The binder covers a stretch of β-sheet on a bacterial cobalt chelatase, together with nearby loops and both ends of the chain. This surface mixes hydrophobic side chains with polar and charged ones.

Target sequence: MIDLPVTNRRPLAQLVVCQGCCCGRTDRGRPEVPVGRLKDVWKGEKLNRSVQLTVSGCLGPCDLANVALVITPGGNNWFGGLAGDAVYEALIAWARECHHTGRVAPLSAGFDGLRFERFGASEEGEVG

Starting minibinder, 64 residues: GIEYFFEFYHKSKKIEIFIFDDDDDDDDDDDDHGGLKIIINYRGQIHVFKSFKDALKLLKIILQ

Predicted starting complex, target first:
Amino acid sequence: MIDLPVTNRRPLAQLVVCQGCCCGRTDRGRPEVPVGRLKDVWKGEKLNRSVQLTVSGCLGPCDLANVALVITPGGNNWFGGLAGDAVYEALIAWARECHHTGRVAPLSAGFDGLRFERFGASEEGEVG
Amino acid sequence: GIEYFFEFYHKSKKIEIFIFDDDDDDDDDDDDHGGLKIIINYRGQIHVFKSFKDALKLLKIILQ
Repeated sequence: MIDLPVTNRRPLAQLVVCQGCCCGRTDRGRPEVPVGRLKDVWKGEKLNRSVQLTVSGCLGPCDLANVALVITPGGNNWFGGLAGDAVYEALIAWARECHHTGRVAPLSAGFDGLRFERFGASEEGEVG
Repeated sequence: GIEYFFEFYHKSKKIEIFIFDDDDDDDDDDDDHGGLKIIINYRGQIHVFKSFKDALKLLKIILQ
């Protein structure tokens, strides 16, 4: 059995939201990303122990801003066109559920319509 | 921030690598925040690293 190296953490999932570049650019007609609200909840409820929050710059593609990425053991899911407080509150609710149960909860069905394929194959990943 | 995303297969197992510059530079919040974050999802496990050195150790094991 090959041992894997020690990592800093083994969370249940990762939530990555974009802010900057194309995301949250209300001066460019994009919806606001409630970064302050997200950080306050994660800090106040210690959600990083279960679902780590990353506020990243560009996640691309810009024409699907605002973007979020949810990484779970079952795979990763990219969501675009995020707008308004309700969708981010749904992400908070999901993270809380993961935290309270100790298991990866399903995202609400409302996210099915926001999902997009970021990469069709590994070609783009190998360029980086 | 800087971001890179990789998805590829090795011995029929998917490897997903996500590299972010986490803009949460409030490091007095928790011990593990701010700066470089490297996420490797492999065989249903999520691995998080704060340095390329540590992430490369995992990749070397996976790819041997």

All structures and binding outcomes here come from computation, and none has been measured. Each design is made from, and compared with, the best design so far, called the parent. Mutations always refer to the binder.

## Design 1

Q: The starting binder has no reliable placement on the target, so its contacts are unknown. What happens with F5Y, F20L and H47N in the strands and D26Y in a loop?

A: The set is predicted to be neutral and is not kept. The binder still finds no definite position.

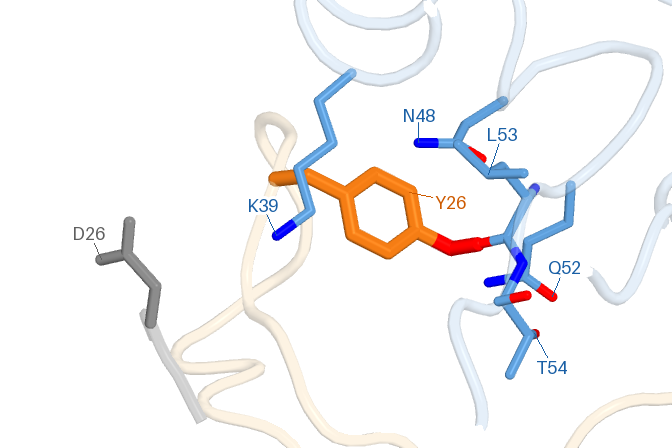
D26Y near target Lys39, Asn48 and Gln52, with the old binder laid onto the new pose, the old side chain gray, the new one orange and the target blue. Here and below, any dashes link polar atoms that lie close in one sampled model; the text goes by what most predictions agree on, which may be fewer bonds.

## Design 2

Q: With no known contacts to lose, how does the parent respond to G1N and D23S in loops, F6H in strand 1 and I61L in the helix?

A: It ranks about the same, and its placement remains uncertain. The starting design stays the parent.

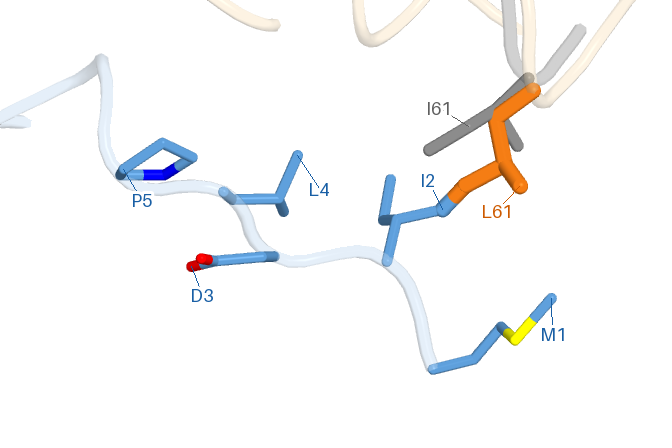
I61L beside target Asp3, Leu4 and Pro5.

## Design 3

Q: The same unplaced parent receives I2S and K50Y in loops, H47N in strand 4 and L58F in the helix. How does it fare?

A: It ranks higher and becomes the parent. The binder now has a defined pose, in which its Tyr50 lies against target Asn8, hydrogen-bonds to it through the backbone, and also bonds to target Gln52. The other new residues make marginal contact at most. Tyr50, with a broad ring and a polar tip, is a plausible contributor, but its effect is not isolated.

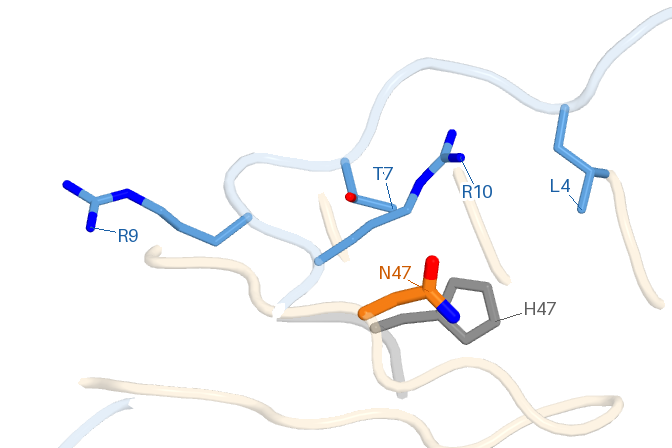
H47N near target Thr7, Arg9 and Arg10.

## Design 4

Q: Binder Phe5 rests on target Phe119, binder Phe20 on target Val16, Thr54, Leu59 and Leu69, and binder Tyr50 engages target Asn8 and Gln52. What do F5Y, F20I and Y50E do?

A: They are predicted to be deleterious and are dropped. The pose becomes uncertain, possibly because removing the rings at positions 20 and 50 loosens separate parts of the interface at once.

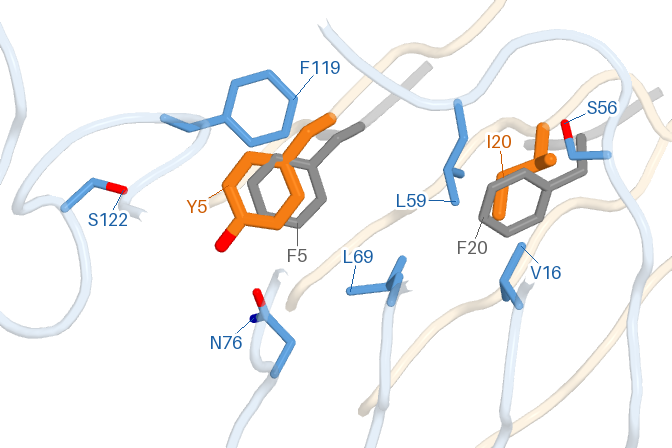
F20I and F5Y with target Val16, Leu59, Leu69 and Phe119.

## Design 5

Q: Binder Glu16 hydrogen-bonds to target Asn76, and binder Phe18 covers target Leu69, Ile71 and Asn76. Binder Asp27 forms a salt bridge with target Lys43, and binder Phe49 touches target Thr7. What follows from E16L, F18Y, D27N and F49Y?

A: The modelled interaction gets weaker, so the parent stays. No dependable pose remains. Leucine cannot make the side-chain hydrogen bond, asparagine lacks the charge, and Tyr18 would bring a hydroxyl to a largely hydrophobic patch. Any of these could contribute.

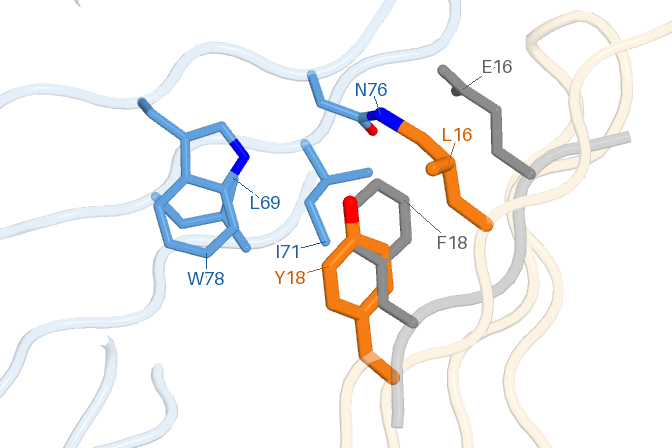
F18Y and E16L with target Leu69, Ile71, Asn76 and Trp78.

## Design 6

Q: Binder Asp23 shares a backbone hydrogen bond with target Val55, binder Asp28 has no lasting contact, and the binder's helical Ile61 sits against target Pro5. How do D23V, D28E and I61Y compare?

A: They are expected to help and are carried forward. Binder Tyr61 spans target Leu4 and Pro5. In the binder's long acidic loop, Val23 only grazes the target and Glu28 stays free, but Asp24 gains a backbone hydrogen bond to target Lys39. Wider hydrophobic coverage or a resettled loop may explain the gain.

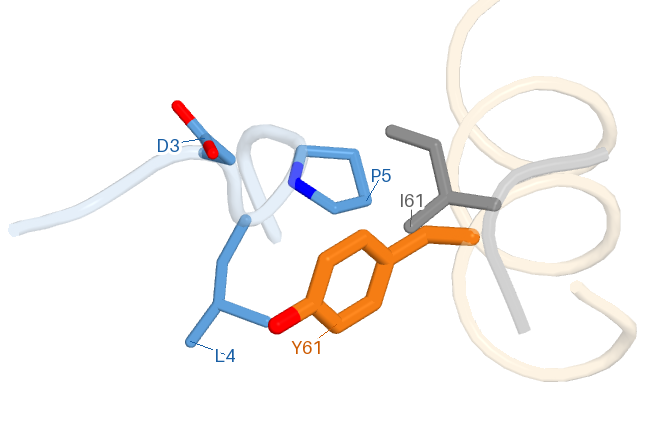
I61Y beside target Asp3, Leu4 and Pro5.

## Design 7

Q: Binder Asp30, in the acidic loop, has no consistent partner on the target. What does D30Y do alone?

A: It is predicted to be beneficial and joins the parent. Binder Tyr30 lies against target Asn8. Binder Asp25 also reaches target Thr54 and binder Asp26 bonds to target Asn48, while binder Val48 leaves target Gln52. The ring probably gives this highly charged loop a surface with which to settle onto the target.

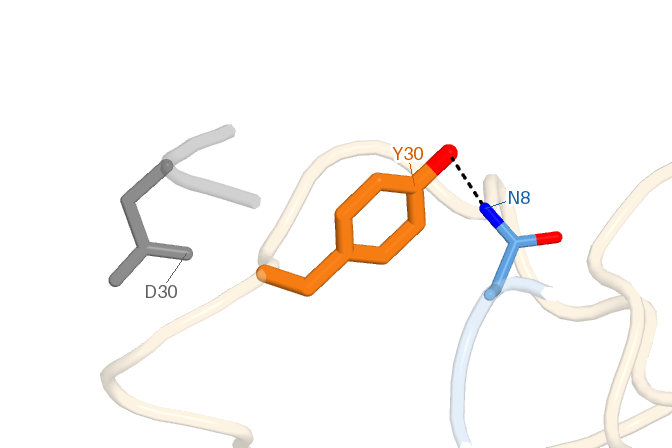
D30Y beside target Asn8, with the old binder laid onto the new pose.

## Design 8

Q: Binder Glu3 touches target Leu59 and forms a salt bridge with target Arg118. Binder Phe5 meets target Phe119, binder Phe20 covers target Val16, Leu59 and Leu69, and binder Asp54 skims target Val6 and Asn8. What comes of E3L, F5Y, F20L and D54E?

A: The modelled interaction gets stronger, making this the parent. Binder Leu3 nestles among target Leu59, Trp78 and Phe119, binder Tyr5 stays on Phe119, and binder Leu20 retains only target Val16. The longer Glu54 reaches from the binder's helix to the backbone of target Val6, and binder Ser2 bonds to target Gly57 and Cys58. Hydrophobic contact at position 3 may outweigh the lost salt bridge, though the credit cannot be divided.

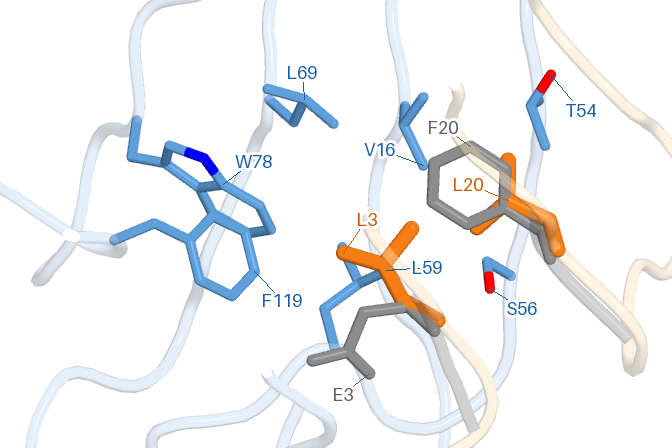
E3L and F20L with target Val16, Leu59, Trp78 and Phe119.

## Design 9

Q: Binder Tyr4 has no regular contact, binder Asn41 hydrogen-bonds to the backbone of target Thr72, and binder Phe49 leans on target Val6 and Thr7. How do Y4F, N41D and F49N fare?

A: The design ranks far worse and is discarded. Binder Asp41 loses the hydrogen bond, Asn49 loses its hold on the target, and Phe4 stays unengaged. Aspartate cannot donate a hydrogen bond as asparagine can, and a small amide poorly replaces a ring, so both mutations are suspects.

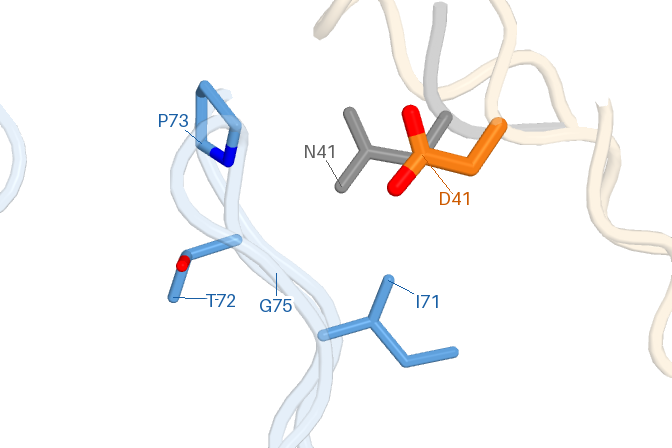
N41D near target Ile71, Thr72 and Pro73.

## Design 10

Q: Binder Tyr9, in strand 1, makes no persistent contact. What is the effect of Y9F?

A: It is predicted to be neutral and is not adopted. Phenylalanine is equally unengaged, suggesting that the hydroxyl matters little. Elsewhere, the salt bridge between binder Glu28 and target Arg9 disappears without evident cost.

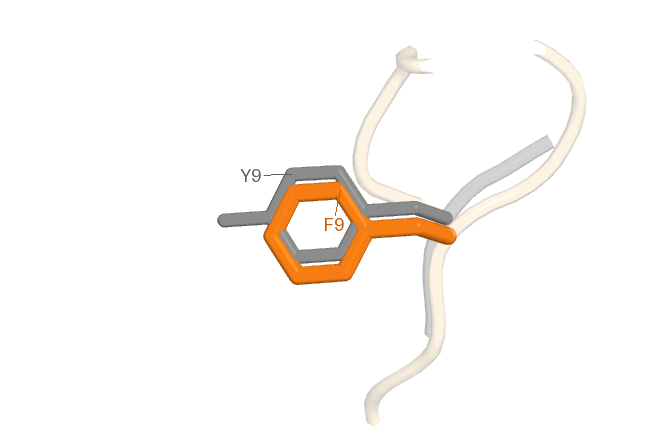
Y9F, with no target residue close enough to draw.

## Design 11

Q: Binder Tyr4 and Glu7 lack stable contacts, while binder Glu54 touches target Val6 and bonds to its backbone. What happens with Y4G, E7F and E54D?

A: The set is expected to hurt and is dropped. Binder Phe7 reaches target Phe119 and binder Tyr5 gains contacts, but the binder's shorter Asp54 and its Ser2 both lose hydrogen bonds. Those losses may dominate, and flexible glycine may also loosen strand 1.

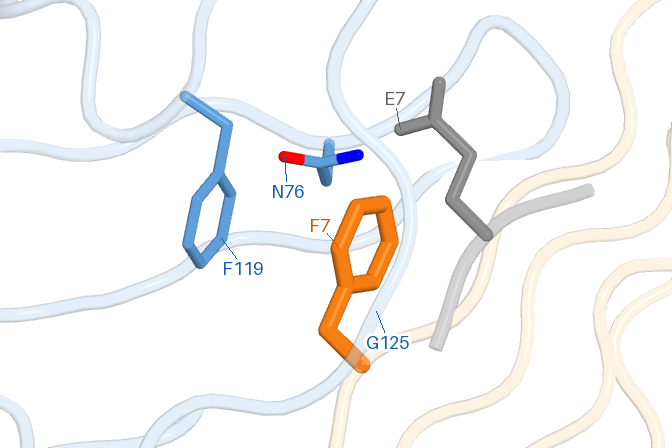
E7F near target Asn76, Phe119 and Gly125, with the old binder laid onto the new pose.

## Design 12

Q: Binder Phe18 covers target Leu69, Ile71 and Asn76, and binder Ile39 meets target Gln14 and Ile71. Binder Gln45 brushes target Arg10, and binder Tyr50 holds target Asn8 and Gln52. What do F18W, I39E, Q45R and Y50H do?

A: They are predicted to be strongly deleterious, and the parent stands. The binder no longer has a clear placement. Extra bulk and a new charge around hydrophobic target Ile71 are plausible causes, as is the loss of binder Tyr50.

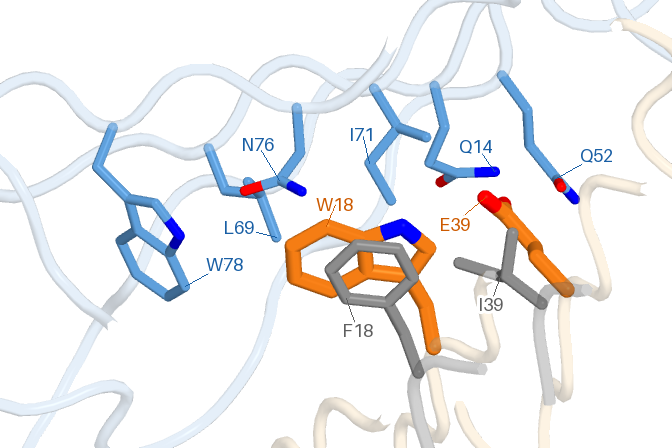
F18W and I39E near target Gln14, Leu69 and Ile71, with the variant laid onto the parent's pose.

## Design 13

Q: Binder Tyr4 and Glu7 have no fixed partners. Binder Asp25 touches target Thr54 and Val55 and bonds to the latter's backbone. How do Y4E, E7R and D25P fare?

A: The design ranks far lower and is set aside. Binder Arg7 reaches target Ser122 and Glu123, but binder Pro25 merely grazes target Lys39, and binder Ser2 loses hydrogen bonds. Binder Glu4 makes no lasting contact, though it could act indirectly, since glutamate generally suits a strand less well than tyrosine.

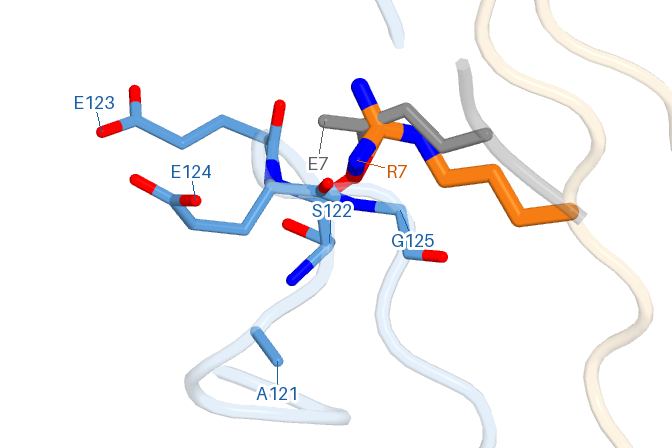
E7R beside target Ser122, Glu123 and Glu124.

## Design 14

Q: Binder Leu3 sits among target Leu59, Trp78 and Phe119, binder Glu7 is free, and binder Asp25 engages target Thr54 and Val55. What comes of L3F, E7R and D25P?

A: This design ranks better and becomes the parent. Binder Phe3 keeps leucine's partners, adds target Leu69 and forms a backbone hydrogen bond with target Gly128. Binder Arg7 bonds to the backbone of target Ser122 and Glu123, binder Tyr5 bonds to target Asn76, and binder Pro25 is unengaged.

Design 13 shares E7R and D25P and loses the same Ser2 bonds, so the difference lies in gaining Phe3, keeping Tyr4, or both. The larger ring probably fills the hydrophobic patch more fully.

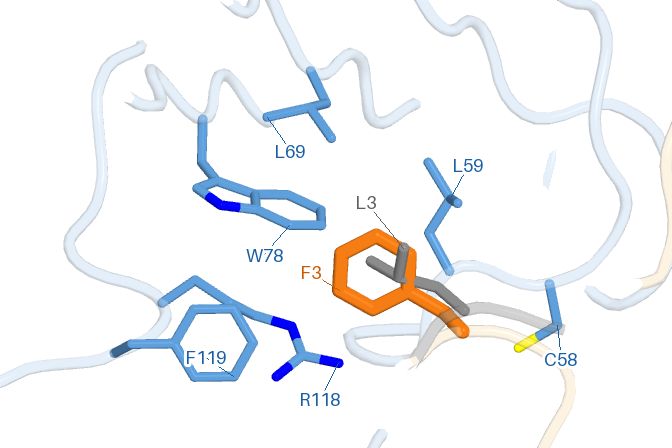
L3F among target Leu59, Leu69, Trp78 and Phe119.

## Design 15

Q: Binder Tyr4 now touches target Val127, binder Tyr9 is free, binder Asp22 pairs its backbone with target Gly57, and binder Ile46 rests on target Thr72. What follows from Y4T, Y9D, D22T and I46A?

A: The modelled interaction gets much weaker, so none is kept. On the binder, Thr22 preserves the backbone bond and Asp9 stays free, but Thr4 loses its contact and Ala46 only skims target Gln14. Binder Phe3, Tyr5 and Asn41 also lose contacts, suggesting that the larger side chains help seat the whole sheet.

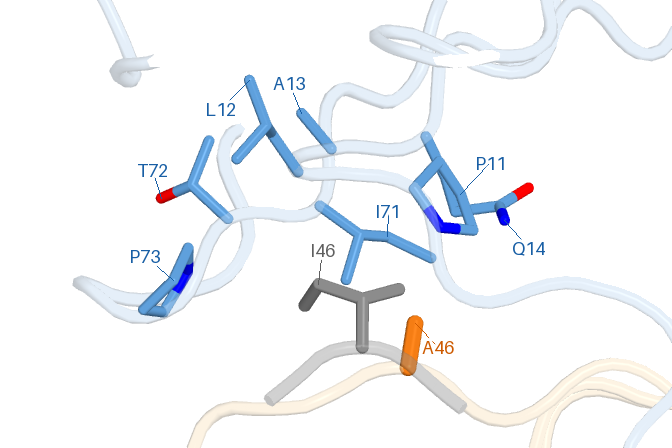
I46A near target Gln14, Ile71 and Thr72.

## Design 16

Q: Binder Tyr9 still has no regular partner in the present parent. What does Y9F do here?

A: The ranking is essentially unchanged, and the parent keeps tyrosine. No contacts shift, which fits a position outside the interface.

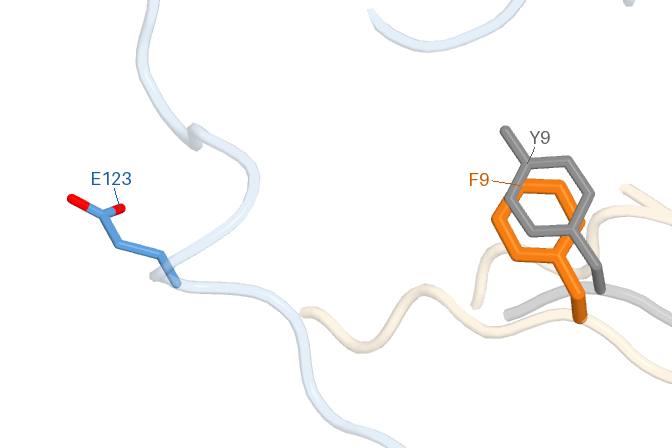
Y9F with target Glu123.

## Design 17

Q: Binder Lys37 hydrogen-bonds to target Thr54, and binder Ile46 touches target Thr72. Binder Tyr50 engages target Asn8 and Gln52, while binder Glu54 now only brushes target Pro5 and Val6. How do K37N, I46W, Y50S and E54I compare?

A: They are expected to hurt greatly and are discarded. No reliable pose emerges. The shorter side chains at 37 and 50 may fall short of their partners, and tryptophan may crowd the site, but these effects cannot be separated.

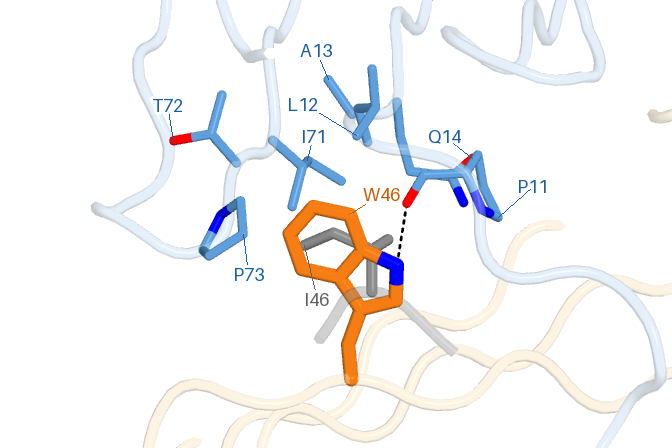
I46W near target Pro11, Gln14 and Thr72.

## Design 18

Q: Binder Asn47, in strand 4, touches target Thr7 and hydrogen-bonds to target Arg10. What does N47M do alone?

A: It ranks lower, and the parent stays. Methionine lies against target Arg10 but loses the hydrogen bond and the contact with target Thr7. This polar site seems to prefer an amide that can accept a bond from arginine.

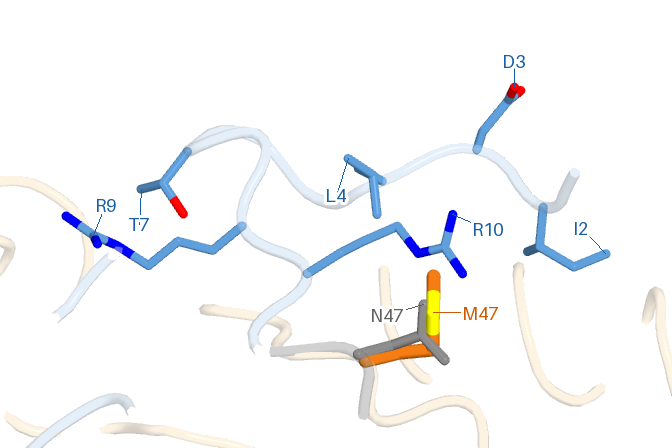
N47M near target Thr7, Arg9 and Arg10.

## What the target wants

The best overall is design 14, which ranks far above the start and has a confidently predicted interface: GSFYYFRFYHKSKKIEIFILDDVDPDDEDYDDHGGLKIIINYRGQINVFYSFKEALKFLKYILQ

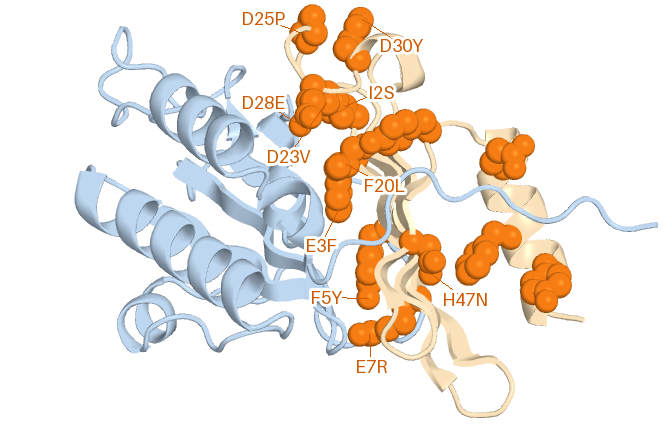
The whole final complex, with the target pale blue, the binder pale orange and side chains that differ from the start as orange spheres.

The predictions favor a hydrophobic center. Binder Phe3 covers target Leu59, Leu69, Trp78 and Phe119, with binder Tyr5 alongside. Binder Phe18 and Ile39 meet target Ile71, and binder Leu20 meets target Val16.

Around that center, they favor hydrogen-bonding side chains: binder Glu16 for target Asn76, binder Lys37 for target Thr54, binder Asn41 for the backbone of target Thr72, and binder Asn47 for target Arg10. Tyrosines at binder positions 30 and 50 suit the region around target Asn8, although Tyr30 has no lasting contact in the final model. The binder's acidic loop pairs with target Arg9 and Lys39, while its Tyr4 and Arg7 engage the target's C-terminal tail.

Single mutations support tyrosine over aspartate at binder position 30, asparagine over methionine at 47, and either tyrosine or phenylalanine at 9. The rest is inferred from contacts and grouped mutations. With that caution, the predictions disfavor negative charge at 39 or 41, loss of the ring at 4 or 49, replacement of Phe18 or Tyr50, and a much smaller or larger side chain at 46.